The target was a cation transporter from an unclassified Pseudoclavibacter, possibly a single domain of the protein.

Target sequence: MPMTSANTAPSRLRLILHVPDGLPEAAEVQRLRSAVDSLPGVSAAQVRTGHMQLDGTPVVTVDYSSVGPATPVDSLTGILAAIRSILDDRVESISVDQDPAK

Starting antibody Fv, numbered sequentially along each chain: VH: EVQLQQSGAELVKPGASVKLSCKASGYTSTYQYMHWVKQRPGRGLEWIGRIYIAKGIAKYNEKFKSKATLTVDKPSSTAYMQLSSLTSEDSAVYYCARRYSYGGVYADYWGQGTTLTVSS VL: QAVVTQESALTTSPGETVTLTCRSSTGAITLLSLVNWVQEKPDHLFTGLIGGIIFRSPGVPARFSGSLIGNKAALTITGAQTEDEAIYFCALKVNHHKVFGGGTKLTVL

Predicted starting complex, target first:
Amino acid sequence: MPMTSANTAPSRLRLILHVPDGLPEAAEVQRLRSAVDSLPGVSAAQVRTGHMQLDGTPVVTVDYSSVGPATPVDSLTGILAAIRSILDDRVESISVDQDPAK
Amino acid sequence: EVQLQQSGAELVKPGASVKLSCKASGYTSTYQYMHWVKQRPGRGLEWIGRIYIAKGIAKYNEKFKSKATLTVDKPSSTAYMQLSSLTSEDSAVYYCARRYSYGGVYADYWGQGTTLTVSS
Amino acid sequence: QAVVTQESALTTSPGETVTLTCRSSTGAITLLSLVNWVQEKPDHLFTGLIGGIIFRSPGVPARFSGSLIGNKAALTITGAQTEDEAIYFCALKVNHHKVFGGGTKLTVL
């Protein structure tokens, strides 16, 4: 039985950015995805737009995995910097889902 | 190099209305907000509201919904705040403030303030 | 309604390290909280220092840093200087509203 991945299994974090004044443009989504994808310790980055089911609030989700000795929290500062650079004041709140269903 | 230039001091009577302006110079992005803040001596800062410049959509602190009206003139890069039914409680310094972000550069700019005196 | 609480006054000396704190009545402040720090100097001169808890604005001296301490946002001045004598406000975004703290008057003697 190979043991090569047991100690390096990815852990995943989802940030939910509430953007009640409207969804960002596709180019902004692309820029945010590129910025997150380039961060050290980050893999499998996805940035999506959508709406909260309960109240229809427009949202941007940032999903990513952490690899190696890093945890998702270790990359959080870089991800927040990217969010601030691209979306800034449009974000009303940020919530987190540490282990979204795979 | 972004600067926010506010209109000059106002001396007005109770019951009147006043319209304060805040003109931005330098780089301007369509994805920016202009915030308005009230300062009275010894009472700190109160957030009045903000306007999303691209769509002219404002959000207000509930305390100020019936007092303040925020508008923007996009071609001149000028934001306005109208204060109605003035009382002595409206005597304060009013600031516009704006955050700028472009290409990873981030800054936080405040206007010089406009002093409003409501005198009976 | 959210209440943001700061120390009313602090005194320090040139070269000392001083930490100002910012607490929210609505719950713990985390890295996900949208907190800004601004400085007011005489003649209504406002300067944004820190955004998003930890992100220093361009041109702000490196002696200013933002962090979390327990459930609070913190502004630390490492090696305070006489020109740092000012009033410092934090602001927290809650439900599209911005709530300012009462401000901390920092005296540097």

All structures and binding changes described here were predicted by computation, not observed in experiments.

## VH Y33D, VL N95R and VL H96Y

The first variant changed three residues. VH Y33 had hydrogen-bonded to target D21 and packed against D21, D89 and R90. VL N95 had grazed target E92, while VL H96 had contacted P20 and E92. Predicted binding was greatly reduced, and no reliable complex emerged. An aspartate beside two target carboxylates may have been repelled, but the mutations were not tested separately.

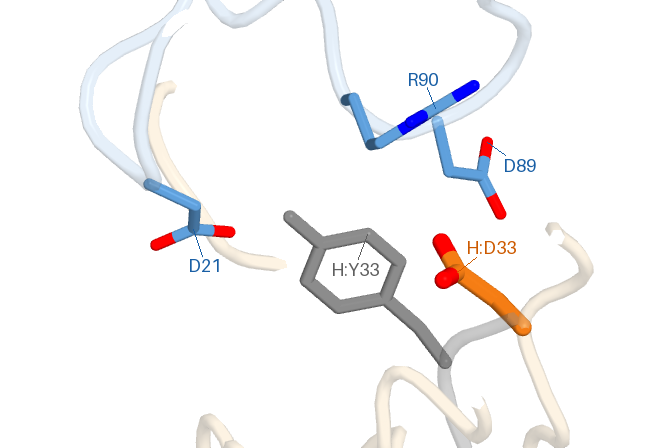
VH Y33D with target D21, D89 and R90; close-ups show the old side chain in gray, the new in orange and target residues in blue. The close-ups each come from a single predicted structure, whose polar contacts are dashed; the description keeps to bonds found in a majority of the models.

## VH R50Y

VH R50, in CDR-H2, had formed a salt bridge with target D21. Tyrosine here was computed to be strongly unfavorable. The variant could not be placed on the target with confidence, suggesting that this acidic loop needed a positive partner.

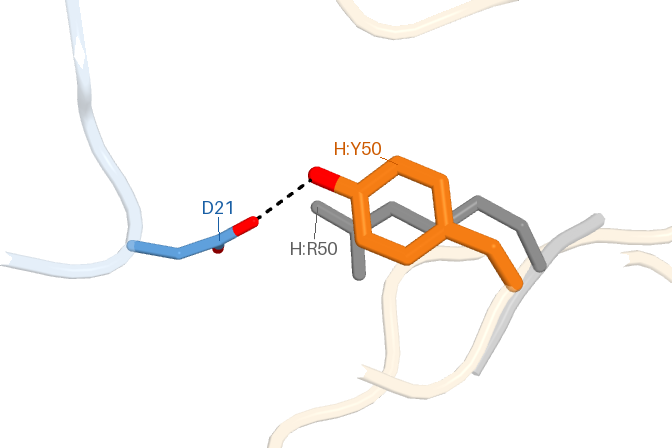
VH R50Y with target D21.

## VL F55N

In CDR-L2, VL F55 had lain across a target helix, touching T77, L80, A81 and R84. With asparagine, predicted affinity was lower. The new amide hydrogen-bonded to the A81 backbone, and R84 gained bonds to the CDR-L1 backbone but lost contact with VH Y106. These polar contacts apparently did not repay the loss of the ring's broad packing.

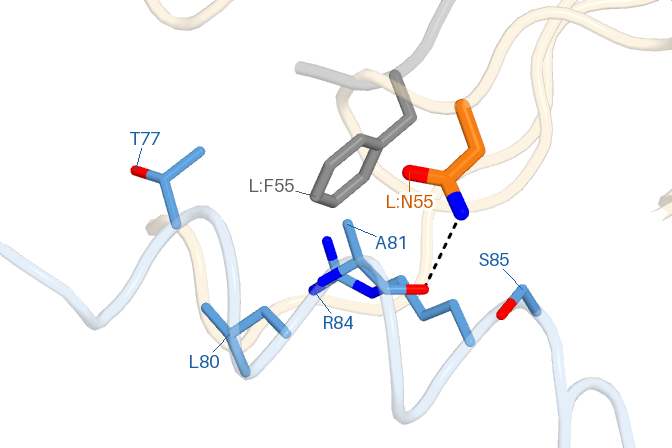
VL F55N with target T77, L80, A81, R84 and S85.

## VL L31Q

VL L31, in CDR-L1, had rested against target L76. The glutamine variant was less likely to bind, by the model. It still touched L76, but the VH Y106 hydrogen bond to target R84 and the VL L34 contact with V91 disappeared. A polar amide was probably a poorer neighbor for leucine.

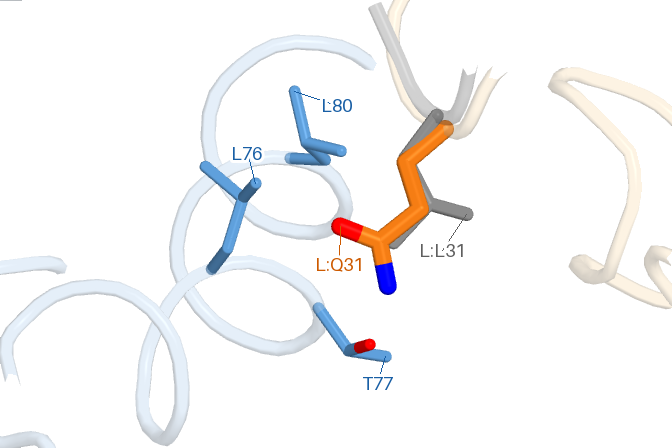
VL L31Q with target L76, T77 and L80.

## VH Y31D, VH S101R and VL L32A

VH Y31 had packed against target E28 and R90, and VH S101 had hydrogen-bonded to the S85 backbone. VL L32 had nestled among target L76, L80, I94 and V96. Together, the mutations were expected to reduce affinity sharply, and the binding geometry became uncertain. Plausible causes included negative charge near E28, added bulk at VH 101 and a hydrophobic patch left unfilled by alanine.

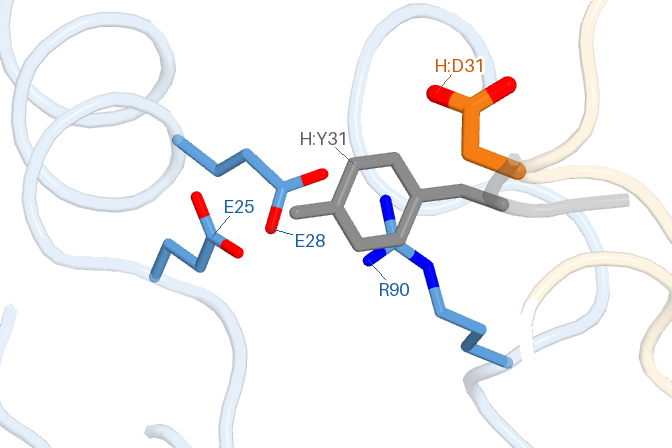
VH Y31D with target E25, E28 and R90.

## VH R99G

From CDR-H3, VH R99 had formed salt bridges with target D88 and D89, although it also sat near the like-charged R84. Glycine reduced predicted binding. It made no lasting target contact, and VH Y106 lost its hydrogen bond to R84. Attraction to the aspartates had evidently outweighed any repulsion.

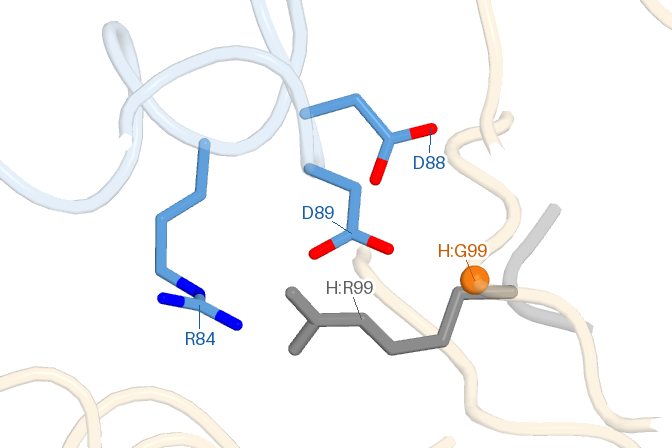
VH R99G with target R84, D88 and D89.

## VH Y31K

This mutation replaced only the CDR-H1 tyrosine that had leaned on target E28 and R90. Predicted affinity was higher. The lysine formed a salt bridge with target E25, while VH Y52 and K55 gained contacts with D21 and VL H96 added a hydrogen bond to E92. A flexible cation seemed well suited to this acidic edge. The variant became the best design so far and the parent of those that followed.

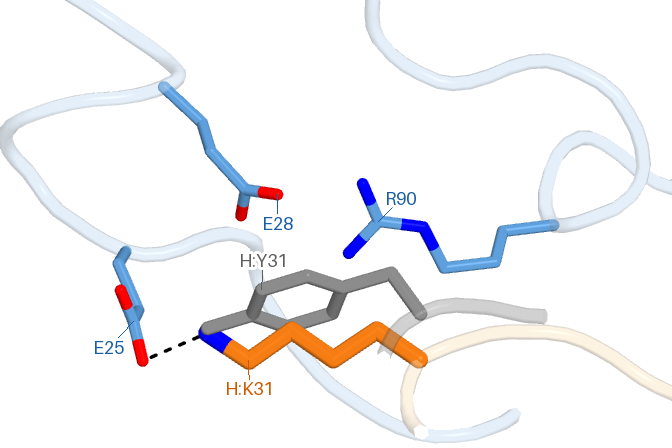
VH Y31K with target E25, E28 and R90.

## VH R99P and VL K93R

VH R99 had paired with target D88 and packed on D89. VL K93, in CDR-L3, had formed a salt bridge with D89, hydrogen-bonded to the D89 and V91 backbones and touched E92. The double mutation was computed to be highly unfavorable. Arginine reproduced the lysine's contacts, but proline retained only packing on D89. The missing D88 salt bridge and a stiffened CDR-H3 may both have contributed.

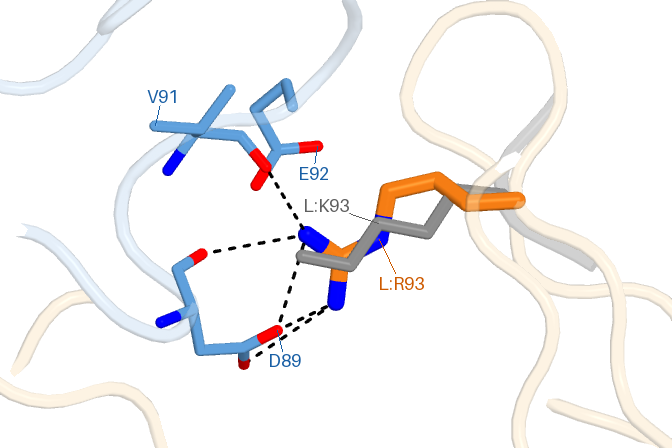
VL K93R with target D89, V91 and E92.

## VH R99L and VL I54Y

Here the arginine facing target D88 and D89 became leucine, and VL I54, which had touched target T77, became tyrosine. By the model, this variant was far less likely to bind, and it had no dependable pose. Leucine could not pair with a carboxylate, and tyrosine may have crowded the helix, but their individual effects remained unknown.

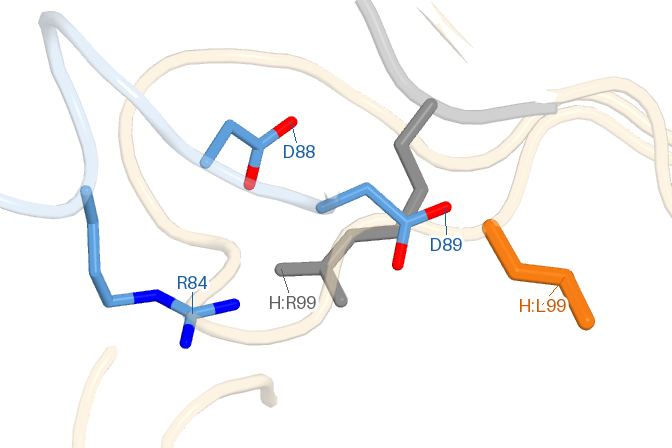
VH R99L with target R84, D88 and D89, the variant overlaid on the earlier design's pose.

## VH R99P, VH Y106Q and VL H97Q

VH R99 had engaged target D88 and D89, VH Y106 had packed on R84, and VL H97 had made no persistent contact. Predicted binding was reduced. Glutamine 106 hydrogen-bonded to the side chain and backbone of R84, and proline touched both aspartates, while VL K93 lost its packing on E92. As in every replacement of VH R99, the D88 salt bridge was gone, a likely part of the cost.

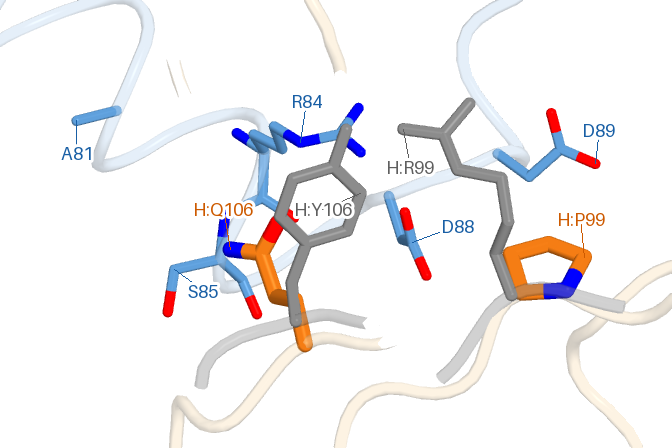
VH Y106Q and R99P with target A81, R84, S85, D88 and D89.

## VL K93R

The lysine that had held target D89, V91 and E92 was now mutated alone. This conservative change was expected to reduce affinity. Arginine kept the same interactions, but VL L34 lost contact with target V91 and S93, and VH S101 lost its packing on D88. The larger guanidinium group may have disturbed its neighbors.

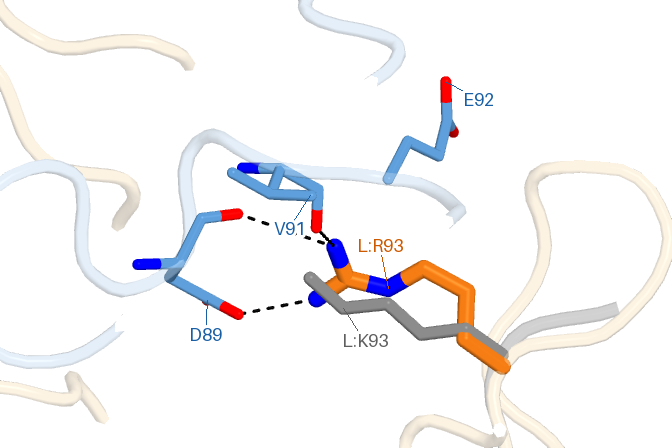
VL K93R with target D89, V91 and E92.

## VL L34I

VL L34, in CDR-L1, had packed along target V91, E92 and S93. Its isomer gave lower predicted affinity. Isoleucine retained V91 and E92 but no longer reached S93, so branching nearer the backbone perhaps fitted less well in this setting.

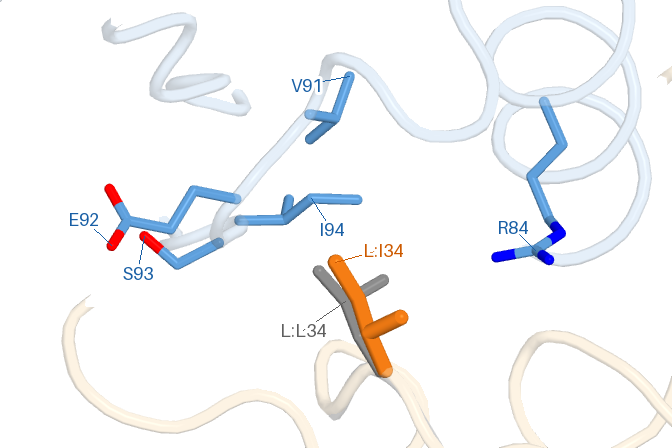
VL L34I with target R84, V91, E92, S93 and I94.

## VL H96G

VL H96, in CDR-L3, had packed on target E92 and hydrogen-bonded to it through both side chain and backbone. With glycine, predicted binding was essentially unchanged. The backbone bond survived, suggesting that the imidazole had added little. The mutation was not carried forward.

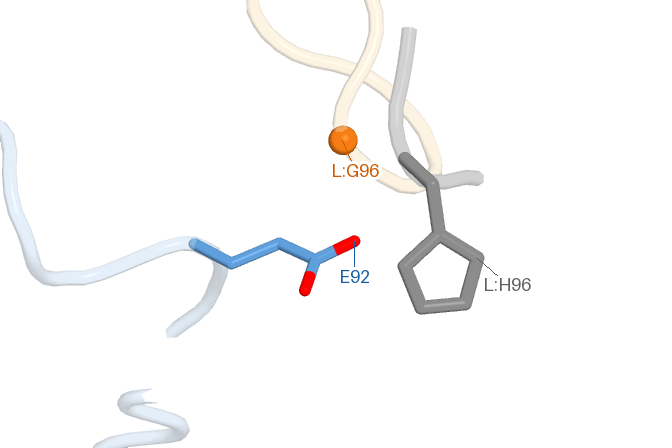
VL H96G with target E92.

## VH A58T, VH Y106Q and VL I53V

Of these three residues, only VH Y106 had consistently touched the target, at R84. The combination was computed to be favorable. Glutamine packed on R84 and S85 and hydrogen-bonded to the S85 backbone, while VH S101 lost its bond there. The other two positions stayed out of contact, but VH R50 gained a salt bridge with target E92 and VH I57 reached D21. The benefit could not be assigned to one mutation, and all three entered the best design so far.

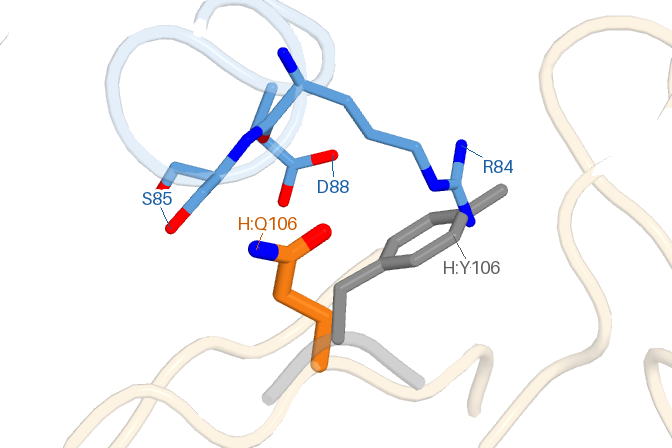
VH Y106Q with target R84, S85 and D88.

## VH S101M

By this stage, VH S101 in CDR-H3 only brushed target D88. Methionine left predicted affinity about the same. It found no stable partner, so little seemed to be lost or gained, and serine was retained.

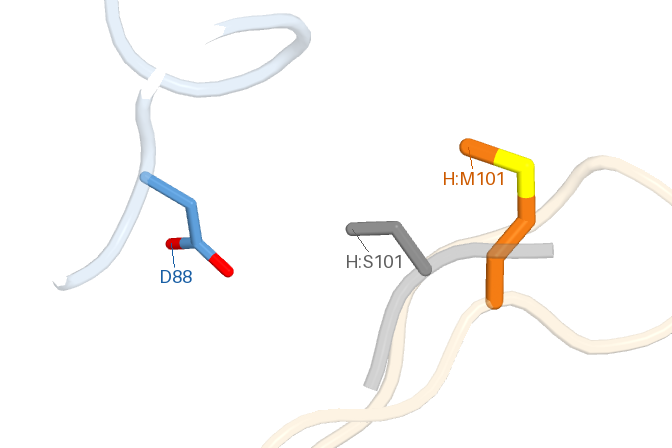
VH S101M with target D88.

## VL L31Y and VL F55T

VL L31 had lightly touched target T77 and L80, while VL F55 had covered T77, L80, A81 and R84. Predicted binding was severely reduced. Tyrosine only skimmed L76 and L80, and threonine scarcely reached A81. The helix probably lost packing without adequate compensation, although both mutations may have mattered.

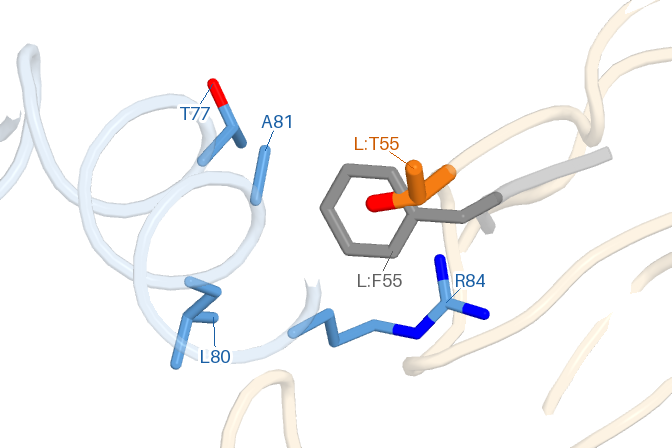
VL F55T with target T77, L80, A81 and R84.

## VL G51D and VL F55E

Framework residue VL G51 had sat at the fringe of target R84, beside the helix face covered by VL F55. The variant was about as likely to bind as its parent, by the model. Aspartate remained peripheral, whereas glutamate touched A81 and formed a salt bridge with R84. That ion pair, unavailable to asparagine or threonine, may have offset the lost packing. Neither mutation was kept.

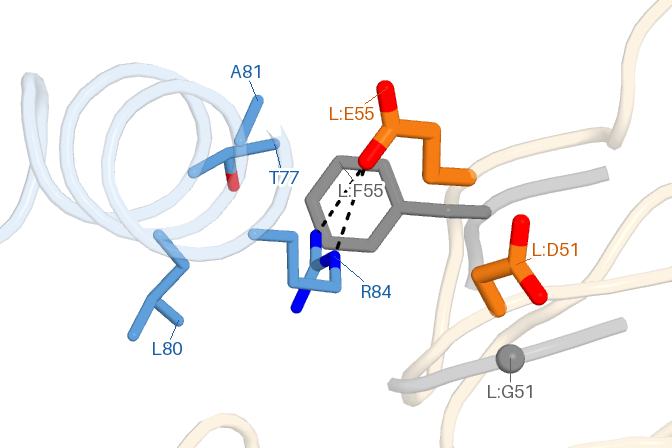
VL F55E and G51D with target T77, L80, A81 and R84.

## VH D108E and VL L34I

VH D108, in CDR-H3, had made no regular target contact, and VL L34 had lain against target V91, E92 and S93. The pair was expected to enhance affinity and was retained. Glutamate stayed out of contact, while isoleucine now packed on the hydrophobic target I94. Because VL L34I alone had been computed to be unfavorable earlier, its effect may have depended on VH D108E or on the intervening mutations. The contacts did not settle this.

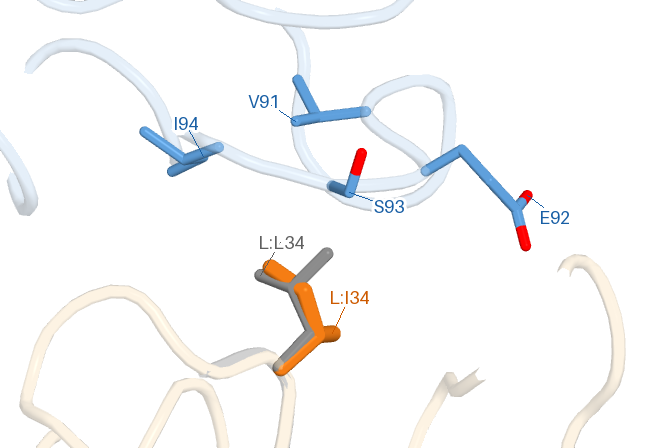
VL L34I with target V91, E92, S93 and I94.

## The resulting design

This last variant was the best overall, carrying VH Y31K, A58T, Y106Q and D108E with VL L34I and I53V. Its predicted binding was greatly improved over the start, and its interface was modelled with confidence.

Final sequence: VH: EVQLQQSGAELVKPGASVKLSCKASGYTSTKQYMHWVKQRPGRGLEWIGRIYIAKGITKYNEKFKSKATLTVDKPSSTAYMQLSSLTSEDSAVYYCARRYSYGGVQAEYWGQGTTLTVSS VL: QAVVTQESALTTSPGETVTLTCRSSTGAITLLSIVNWVQEKPDHLFTGLIGGVIFRSPGVPARFSGSLIGNKAALTITGAQTEDEAIYFCALKVNHHKVFGGGTKLTVL

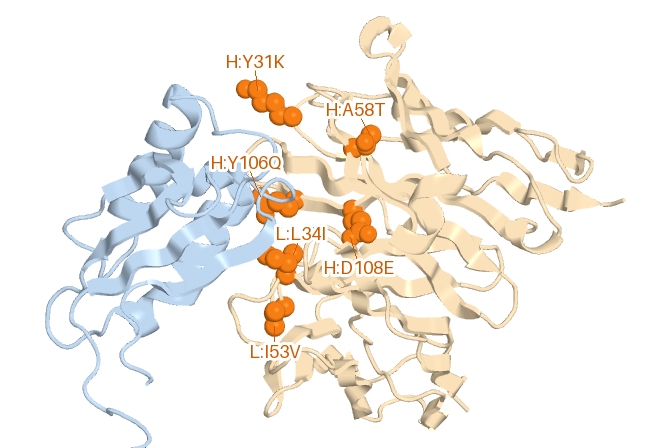
The final complex, with the target in pale blue, the binder in pale orange and side chains that differ from the start as orange spheres.

The predictions favored positive charge opposite the target's acidic residues. VH K31 paired with E25 and E28, VH R50 with D21 and E92, VH R99 with D88, and VL K93 with D89. VH Y33 and H35 added hydrogen bonds to D21 and D89, respectively.

On the neighboring helix and strand, they favored nonpolar packing: VL L31 on target L76, VL L32 among L76, L80, I94 and V96, and VL I34, in this background, on I94. VL 55 suited phenylalanine across the helix, although glutamate paired with target R84 was tolerated alongside VL G51D. Glutamine at VH 106 fitted against R84 and S85, while VL 96 and VH 101 each accepted a very different side chain.

The changes to avoid, by the model, were removing either VH arginine at 50 or 99, enlarging VL K93 to arginine, putting glutamine at VL 31 and placing small neutral polar residues at VL 55. Aspartate at VH 31 or 33 and alanine at VL 32 also looked risky, though they were tested only in combinations.